The target is an integral membrane protein from Burkholderiales: MVRWQLLLLSMLLPLFPLPSVAQDATLHRALLGLWCNSEDGGRSCWAWDEFHADGRFEACGRTEDDPRPFHGAGRVDISGARMCYTVTAASENFWLRPGQRYCTDIVAIDALTHRYRDLDTQAEFTLYRRAPGDKHCPG

The starting binder is a nanobody, numbered sequentially along its chain: EVQLVESGGGLVQPGRSLTLSCAASGFTLKGFIIGWYRQAPGKQRELVAAIMFGKIQIADSVKGRFTISRDNAKNSIYLQMNSLRPEDTALYYCAAHDLMSSQLYWGQGTQVTVSS

Predicted complex (target, then binder):
Amino acid sequence: MVRWQLLLLSMLLPLFPLPSVAQDATLHRALLGLWCNSEDGGRSCWAWDEFHADGRFEACGRTEDDPRPFHGAGRVDISGARMCYTVTAASENFWLRPGQRYCTDIVAIDALTHRYRDLDTQAEFTLYRRAPGDKHCPG
Amino acid sequence: EVQLVESGGGLVQPGRSLTLSCAASGFTLKGFIIGWYRQAPGKQRELVAAIMFGKIQIADSVKGRFTISRDNAKNSIYLQMNSLRPEDTALYYCAAHDLMSSQLYWGQGTQVTVSS
């Protein structure tokens, strides 16, 4: 008499959320490259944000109400869906100051768009991915 | 100190337009996110439109009818409200988020009532 004992593989699914380190790395990879600030769905760009594998960011552009170009630079870090900028250098007319830290929530990143939310106002803004050769810092 | 003063609210008929104004003092527009919010009786406050540096967001519920603009000479932010509907009836607030201090400043609000 052959008895087949099915070993119940007790798959203990982790009751914990997925590790935030793996999600952080995935979101950071999706963030890499060049992003366009645009009010027409990415057809024209008034500013550029660029994110690098070593955690640096660079920004440049010009707003319509200031004839002077702006520049900013610093670092970005991601923890869960929280993305924070730490500014290390900025032109006088940049929207953030050196030493300032600013955090958002990532709503979505895909091959075409990055949508983020300001924590206090809940305003959401969209960046549009561009090829590296499209970058054009004025001035 | 940041101060925000709203104006331009009132009673209007459906289909009409209003322009709300928010006069700001004590800041430059750089380093701030400025928005219009509304709260109808019995409802949660909702974001209507926002401007940050050169970026604009309009809430889906009012897209195509409302626009936000800025006049730096007057240090003012405007909400243009077209094709008004009864469901747009609310107390409208201007708010400014100072990104350096992480403080959020509110105006006192202006009432918009859309009724026949």

All structures and binding outcomes here are computed predictions, not measurements.

Problem: What happens to binding when the nanobody carries F53R+I56L?

Solution: Predicted binding deteriorates sharply, so the starting design remains the parent, the best design so far. In CDR2, Phe53 nestles against target Trp46, Thr63, Phe70 and Trp95, while binder Ile56 only grazes the surface. The variant finds no reliable pose. A charge among those rings is a plausible cause, though neither swap is tested alone.

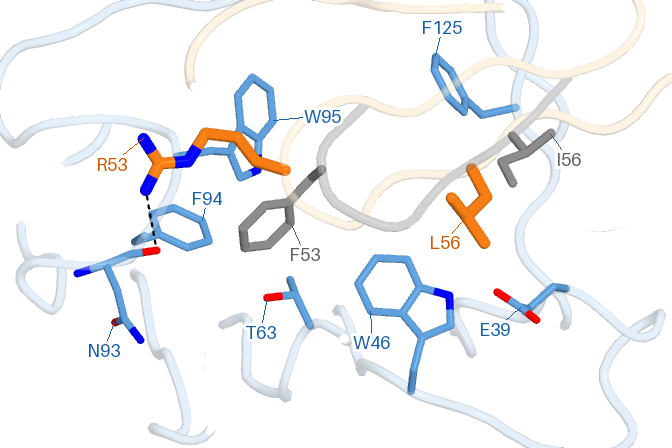
F53R+I56L, with old side chains in gray, new ones in orange, and target residues including Trp46, Thr63 and Trp95 in blue. Each close-up shows one of several predicted models, with close polar atoms joined by dashes; some don't hold up in repeat predictions, and the text doesn't count them.

Problem: Would L99Q disrupt binding to the target?

Solution: Yes, binding is predicted to weaken, and the parent stays. Leu99 in CDR3 rests on target Trp95, Leu96 and Tyr102, and its backbone hydrogen-bonds to target Gln100. Glutamine keeps only the Tyr102 contact, suggesting that a polar amide suits this greasy patch less well.

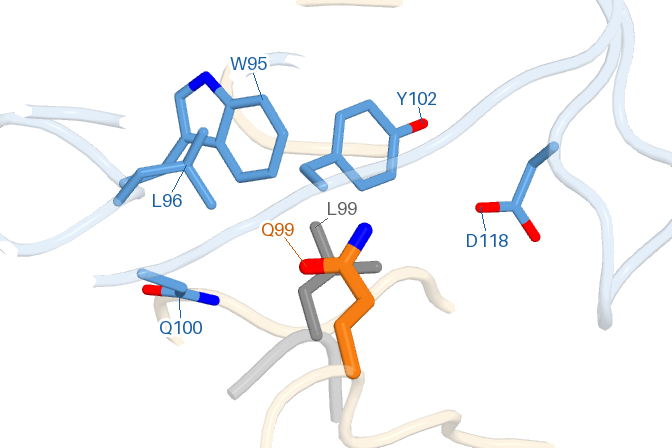
L99Q beside target Trp95, Leu96, Gln100 and Tyr102.

Problem: How is binding affected by G31Y+L99F+S102I+L104V?

Solution: Very negatively, by prediction, and the swaps are dropped. Gly31 in CDR1 shares a backbone hydrogen bond with target Trp95, which binder Leu99 also touches. Ser102 and Leu104 in CDR3 merely skim target Asp120. No dependable complex emerges, perhaps because the new rings crowd Trp95.

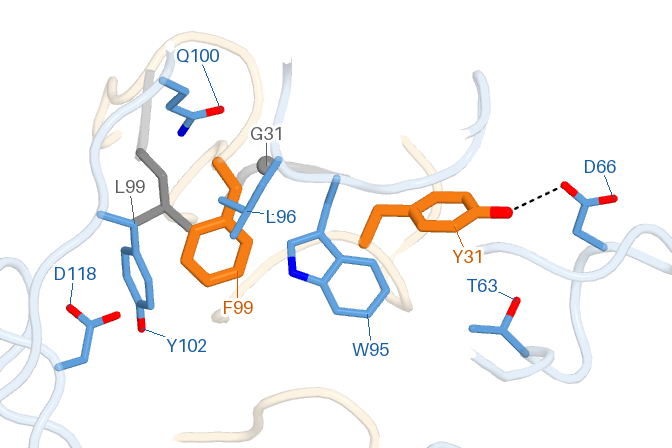
G31Y+L99F near target Asp66, Trp95 and Tyr102.

Problem: Would M52L+K55Y+L99D+L104H tighten or loosen the grip on the target?

Solution: The modelled grip loosens greatly, so the parent stands. In CDR2, Met52 lies against target Trp95, Tyr116 and Phe125, and Lys55 hydrogen-bonds to target Asn37 and Tyr116. The variant cannot be placed with confidence. Losing the lysine's amine could matter, as could bringing an acid to the hydrophobic patch under binder position 99.

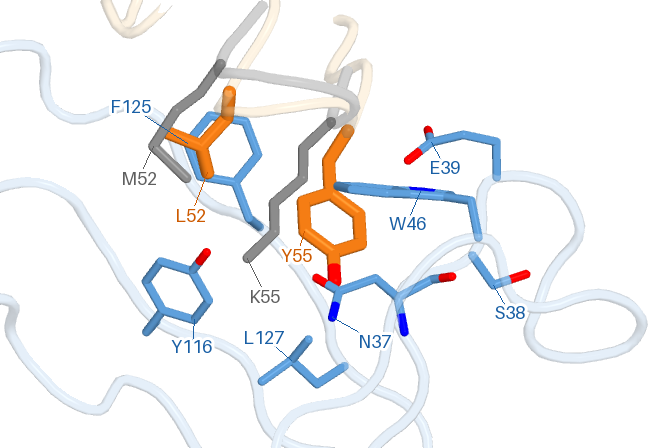
M52L+K55Y laid onto the parent's pose, near target Asn37, Trp46, Tyr116 and Phe125.

Problem: What happens to binding when the nanobody carries I33Y?

Solution: Computed binding falls steeply, and the swap is discarded. Ile33 in CDR1 sits against target Asp118 and Thr121, whereas the tyrosine variant has no convincing pose. The space probably cannot hold a large, rigid ring.

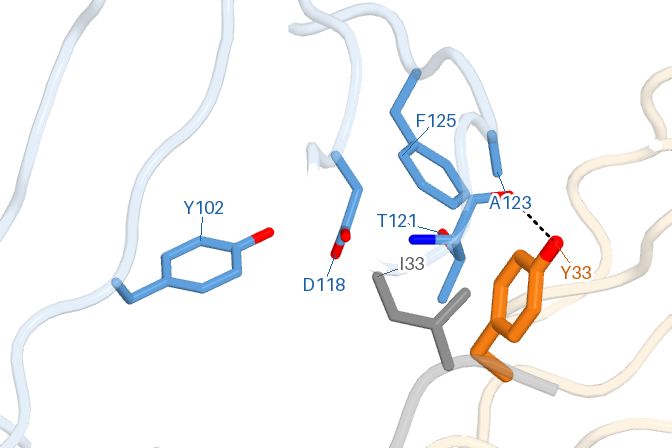
I33Y beside target Asp118, Thr121 and Phe125.

Problem: Would I33N+L99H disrupt binding?

Solution: Yes, severe disruption is predicted, and the parent is kept. Binder Ile33, against target Asp118 and Thr121, and binder Leu99, on the target's Trp95 patch, both give way to more polar residues. The pose becomes uncertain, possibly through lost nonpolar packing at either site or both.

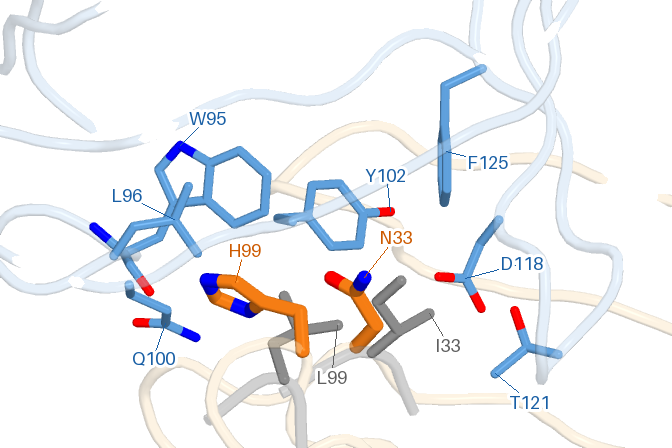
I33N+L99H laid onto the parent's pose, near target Trp95, Tyr102, Asp118 and Thr121.

Problem: How is binding affected by G54L+L99S?

Solution: Negatively, in the prediction, so neither swap is kept. Gly54 in CDR2 hardly reaches the target, while leucine meets its Glu39, Trp46 and Glu64. Binder Ser99 hydrogen-bonds to target Gln100 but gives up leucine's packing on Trp95, Leu96 and Tyr102. Framework Arg70 also loses its salt bridge to target Asp65. The losses seem to outweigh the gains.

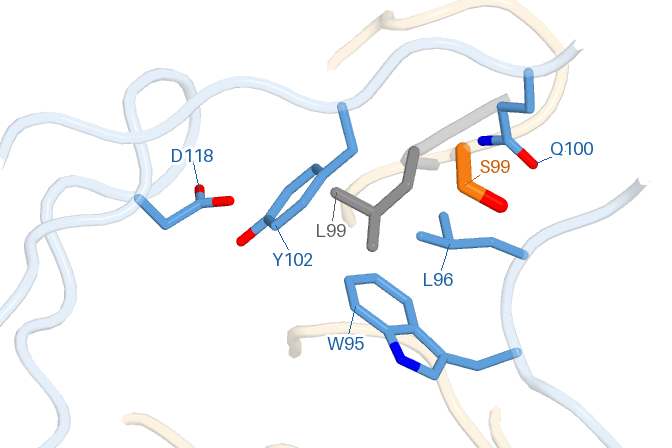
L99S beside target Trp95, Gln100 and Tyr102.

Problem: Would G54R tighten or loosen the grip?

Solution: It is predicted to tighten it, and this variant becomes the parent. Where glycine offered almost nothing, binder Arg54 lies along target Glu39, Trp46 and Glu64 and forms a salt bridge with Glu39. A long, positive side chain appears to suit this acidic edge. Elsewhere some contacts shift: binder Ile33 reaches target Phe125, while binder Arg70 loses its bridge to target Asp65.

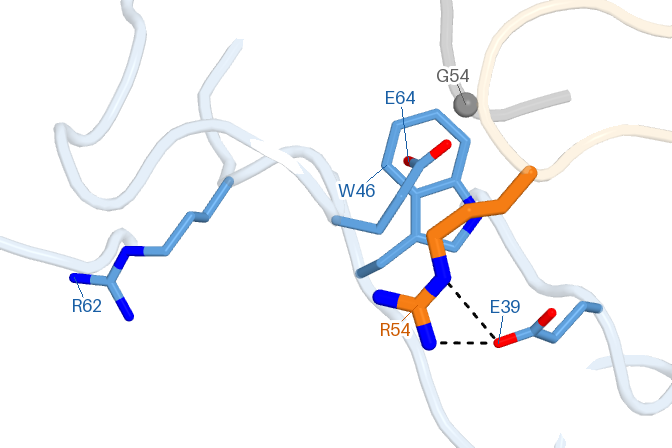
G54R beside target Glu39, Trp46 and Glu64.

Problem: What happens to binding when the nanobody carries K55R+L104I?

Solution: Binding is expected to deteriorate greatly, so the G54R parent stays. Like lysine, binder Arg55 hydrogen-bonds to target Asn37 and Tyr116, and it adds a salt bridge to target Asp49. Binder Ile104 touches target Asp120 as leucine did. Binder Ala50 and Met100 lose contacts with target Ala123 and Gln100, respectively, but the contacts do not readily explain so large a drop.

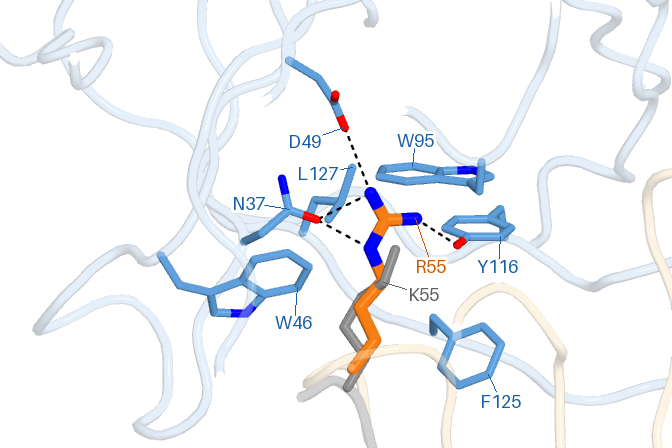
K55R among target Asn37, Trp46, Asp49 and Tyr116.

Problem: Would R54F+H97R+L99Y+S101D disrupt binding?

Solution: Yes, modelled binding suffers badly, and the parent is unchanged. Binder Phe54 keeps arginine's packing but cannot pair with the charge of target Glu39. Binder Tyr99 touches target Trp95 in place of Leu96, Gln100 and Tyr102. In CDR3, Arg97 turns histidine's hydrogen bonds to target Asp118 and Asp120 into salt bridges, while binder Asp101 makes no lasting contact. The losses at 54 and 99 may dominate, but this round cannot separate them.

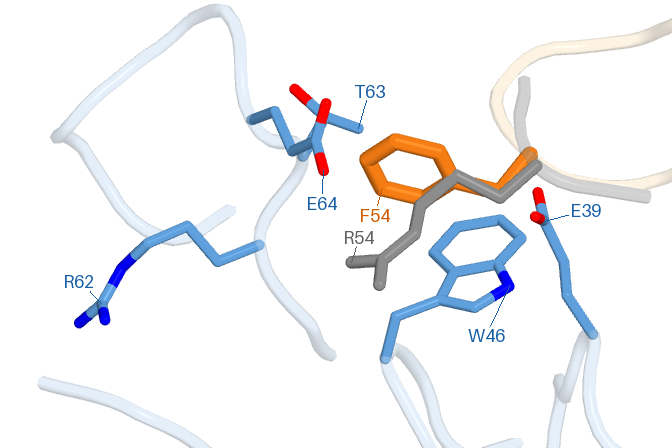
R54F beside target Glu39, Trp46, Thr63 and Glu64.

Problem: How is binding affected by L99V?

Solution: The predicted effect is negative, so leucine stays. Binder Val99 still touches target Leu96 and Tyr102 and adds Trp95, but loses the backbone hydrogen bond to target Gln100. Being shorter and branched nearer the backbone, valine may seat the loop less well.

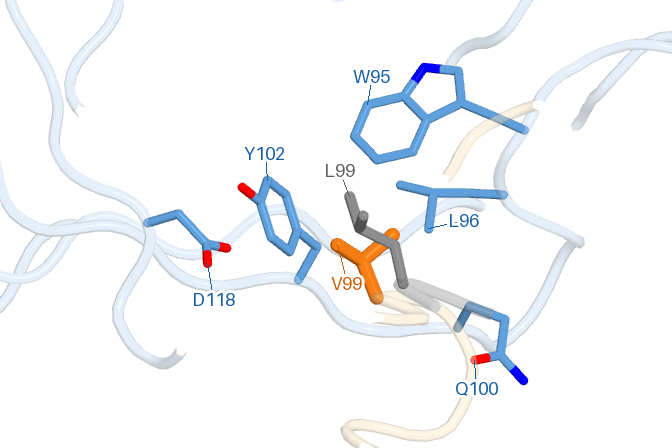
L99V beside target Trp95, Leu96, Gln100 and Tyr102.

Problem: Would G31A+A50E+F53L+R54I tighten or loosen the grip?

Solution: The computed grip loosens drastically, and the parent holds. In the parent, Gly31 brushes target Trp95, Ala50 in CDR2 touches target Ala123, Phe53 leans on target Trp46 and Trp95, and Arg54 pairs with target Glu39. The variant has no trustworthy pose. Removing a positive charge and adding a negative one may be costly against this acidic surface, though no swap is isolated.

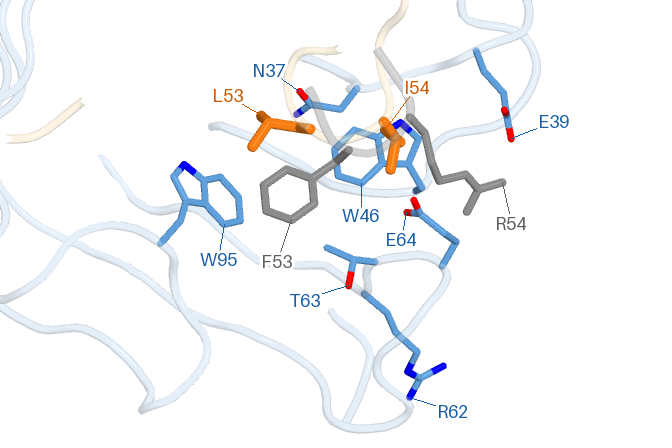
F53L+R54I laid onto the parent's pose, near target Glu39, Trp46 and Trp95.

Problem: What happens to binding when the nanobody carries I33L+H97K?

Solution: Predicted binding improves, and both swaps join G54R in the parent. Binder Leu33 retains isoleucine's contacts with target Asp118, Thr121 and Phe125 and also reaches Ala123. Binder Lys97 forms salt bridges with target Asp118 and Asp120, where histidine made hydrogen bonds. A full positive charge, a closer aliphatic fit or both could account for the gain.

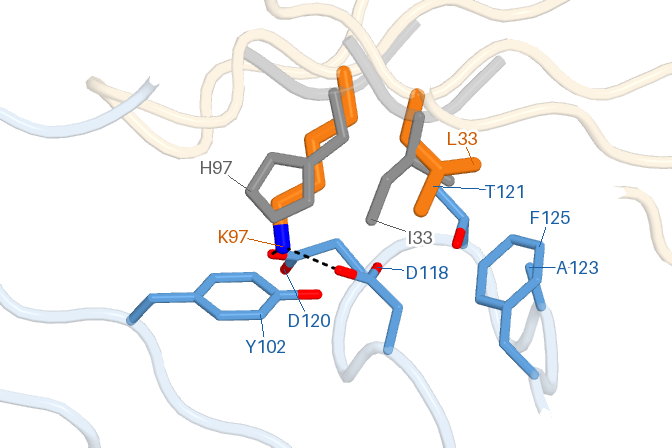
I33L+H97K beside target Asp118, Asp120, Thr121 and Ala123.

Problem: Would M52F+F53L+Q57S+M100A disrupt binding?

Solution: No, it enhances predicted binding, and all four swaps enter the parent. Binder Phe52 spans target Trp95 and Phe125, where methionine was touching only Phe125, and binder Leu53 preserves the contacts with target Trp46 and Trp95. Ser57 in CDR2 covers less surface than glutamine but keeps the hydrogen bond to the backbone of target Glu124. In CDR3, Ala100 largely gives up methionine's contact with target Gln100. Better aromatic packing may help, but the credit belongs to the set.

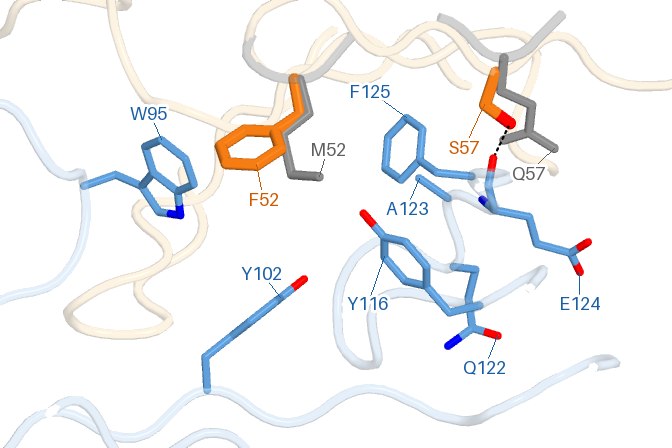
M52F+Q57S near target Trp95, Glu124 and Phe125.

Problem: How is binding affected by K30M+R54Y+K97N+L104H?

Solution: Very negatively, as modelled, so these swaps are left behind. Binder Tyr54 hydrogen-bonds to the backbone of target Glu64 but forfeits the Glu39 salt bridge. Binder Asn97 loses the bridges to target Asp118 and Asp120, touching only Thr121. Met30 in CDR1 gains packing on target Thr63 and Asp65, and binder position 104 stays peripheral. Lost charge pairing is a likely explanation.

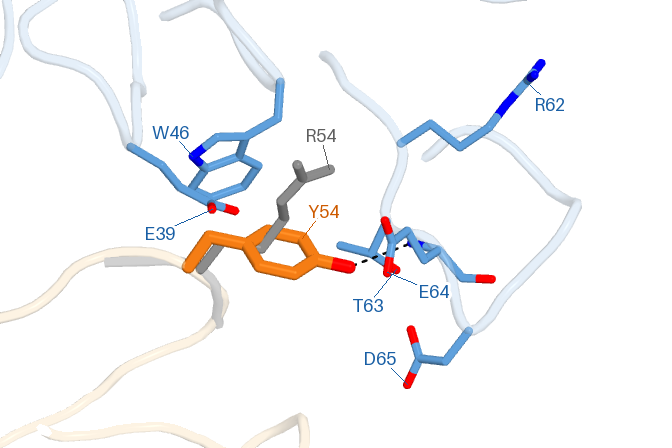
R54Y beside target Glu39, Trp46, Thr63 and Glu64.

Problem: Would K55V+L104K tighten or loosen the grip?

Solution: It is expected to loosen it greatly, and the parent is retained. Binder Val55 still meets target Trp46 and Phe125 but cannot make lysine's hydrogen bonds to Asn37 and Tyr116. Binder Lys104 replaces a glancing contact with a hydrogen bond to the backbone of target Asp120, which apparently does not compensate.

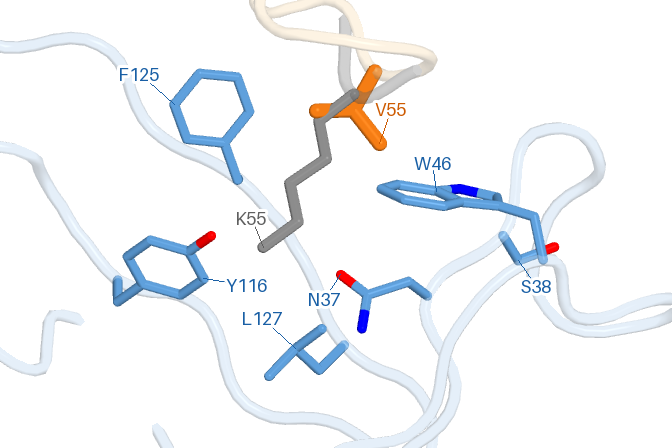
K55V among target Asn37, Trp46, Tyr116 and Phe125.

The best design carries I33L+M52F+F53L+G54R+Q57S+H97K+M100A and is predicted to bind far better than the start, with a confidently modelled interface: EVQLVESGGGLVQPGRSLTLSCAASGFTLKGFLIGWYRQAPGKQRELVAAIFLRKISIADSVKGRFTISRDNAKNSIYLQMNSLRPEDTALYYCAAKDLASSQLYWGQGTQVTVSS

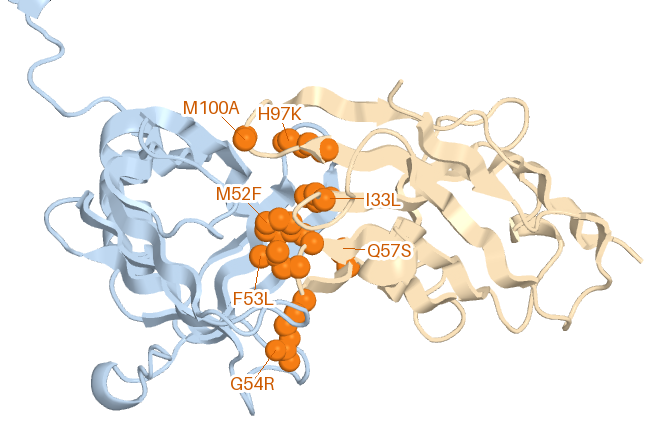
The final complex, with the target in pale blue, the binder in pale orange and side chains that differ from the start as orange spheres.

Against this target, the predictions favor long, positive side chains facing its acids: binder Arg54 at target Glu39, and binder Lys97 at target Asp118 and Asp120. Only Arg54 shows its benefit in a round of its own. They also favor keeping binder Lys55, which hydrogen-bonds to target Asn37 and Tyr116. Every variant replacing it fares far worse, even with arginine, although each also alters binder Leu104.

The favored packing is hydrophobic and particular about shape. Binder position 33 suits leucine or isoleucine against target Asp118 and Thr121. Phenylalanine at 52 with leucine at 53 covers target Trp46, Trp95 and Phe125, and position 99 prefers leucine beside target Tyr102. Hydrogen bonds complete the interface, from binder Tyr37 and Ser57 to the backbone of target Thr121 and Glu124, and from binder Asn72 to target Asp65.

The predictions argue directly against tyrosine at binder position 33 and glutamine or valine at 99. More tentatively, since the evidence comes from combined swaps, they discourage enlarging binder Gly31, placing charges on the hydrophobic patches at 53 and 99, and removing the positive charges at 54 and 97.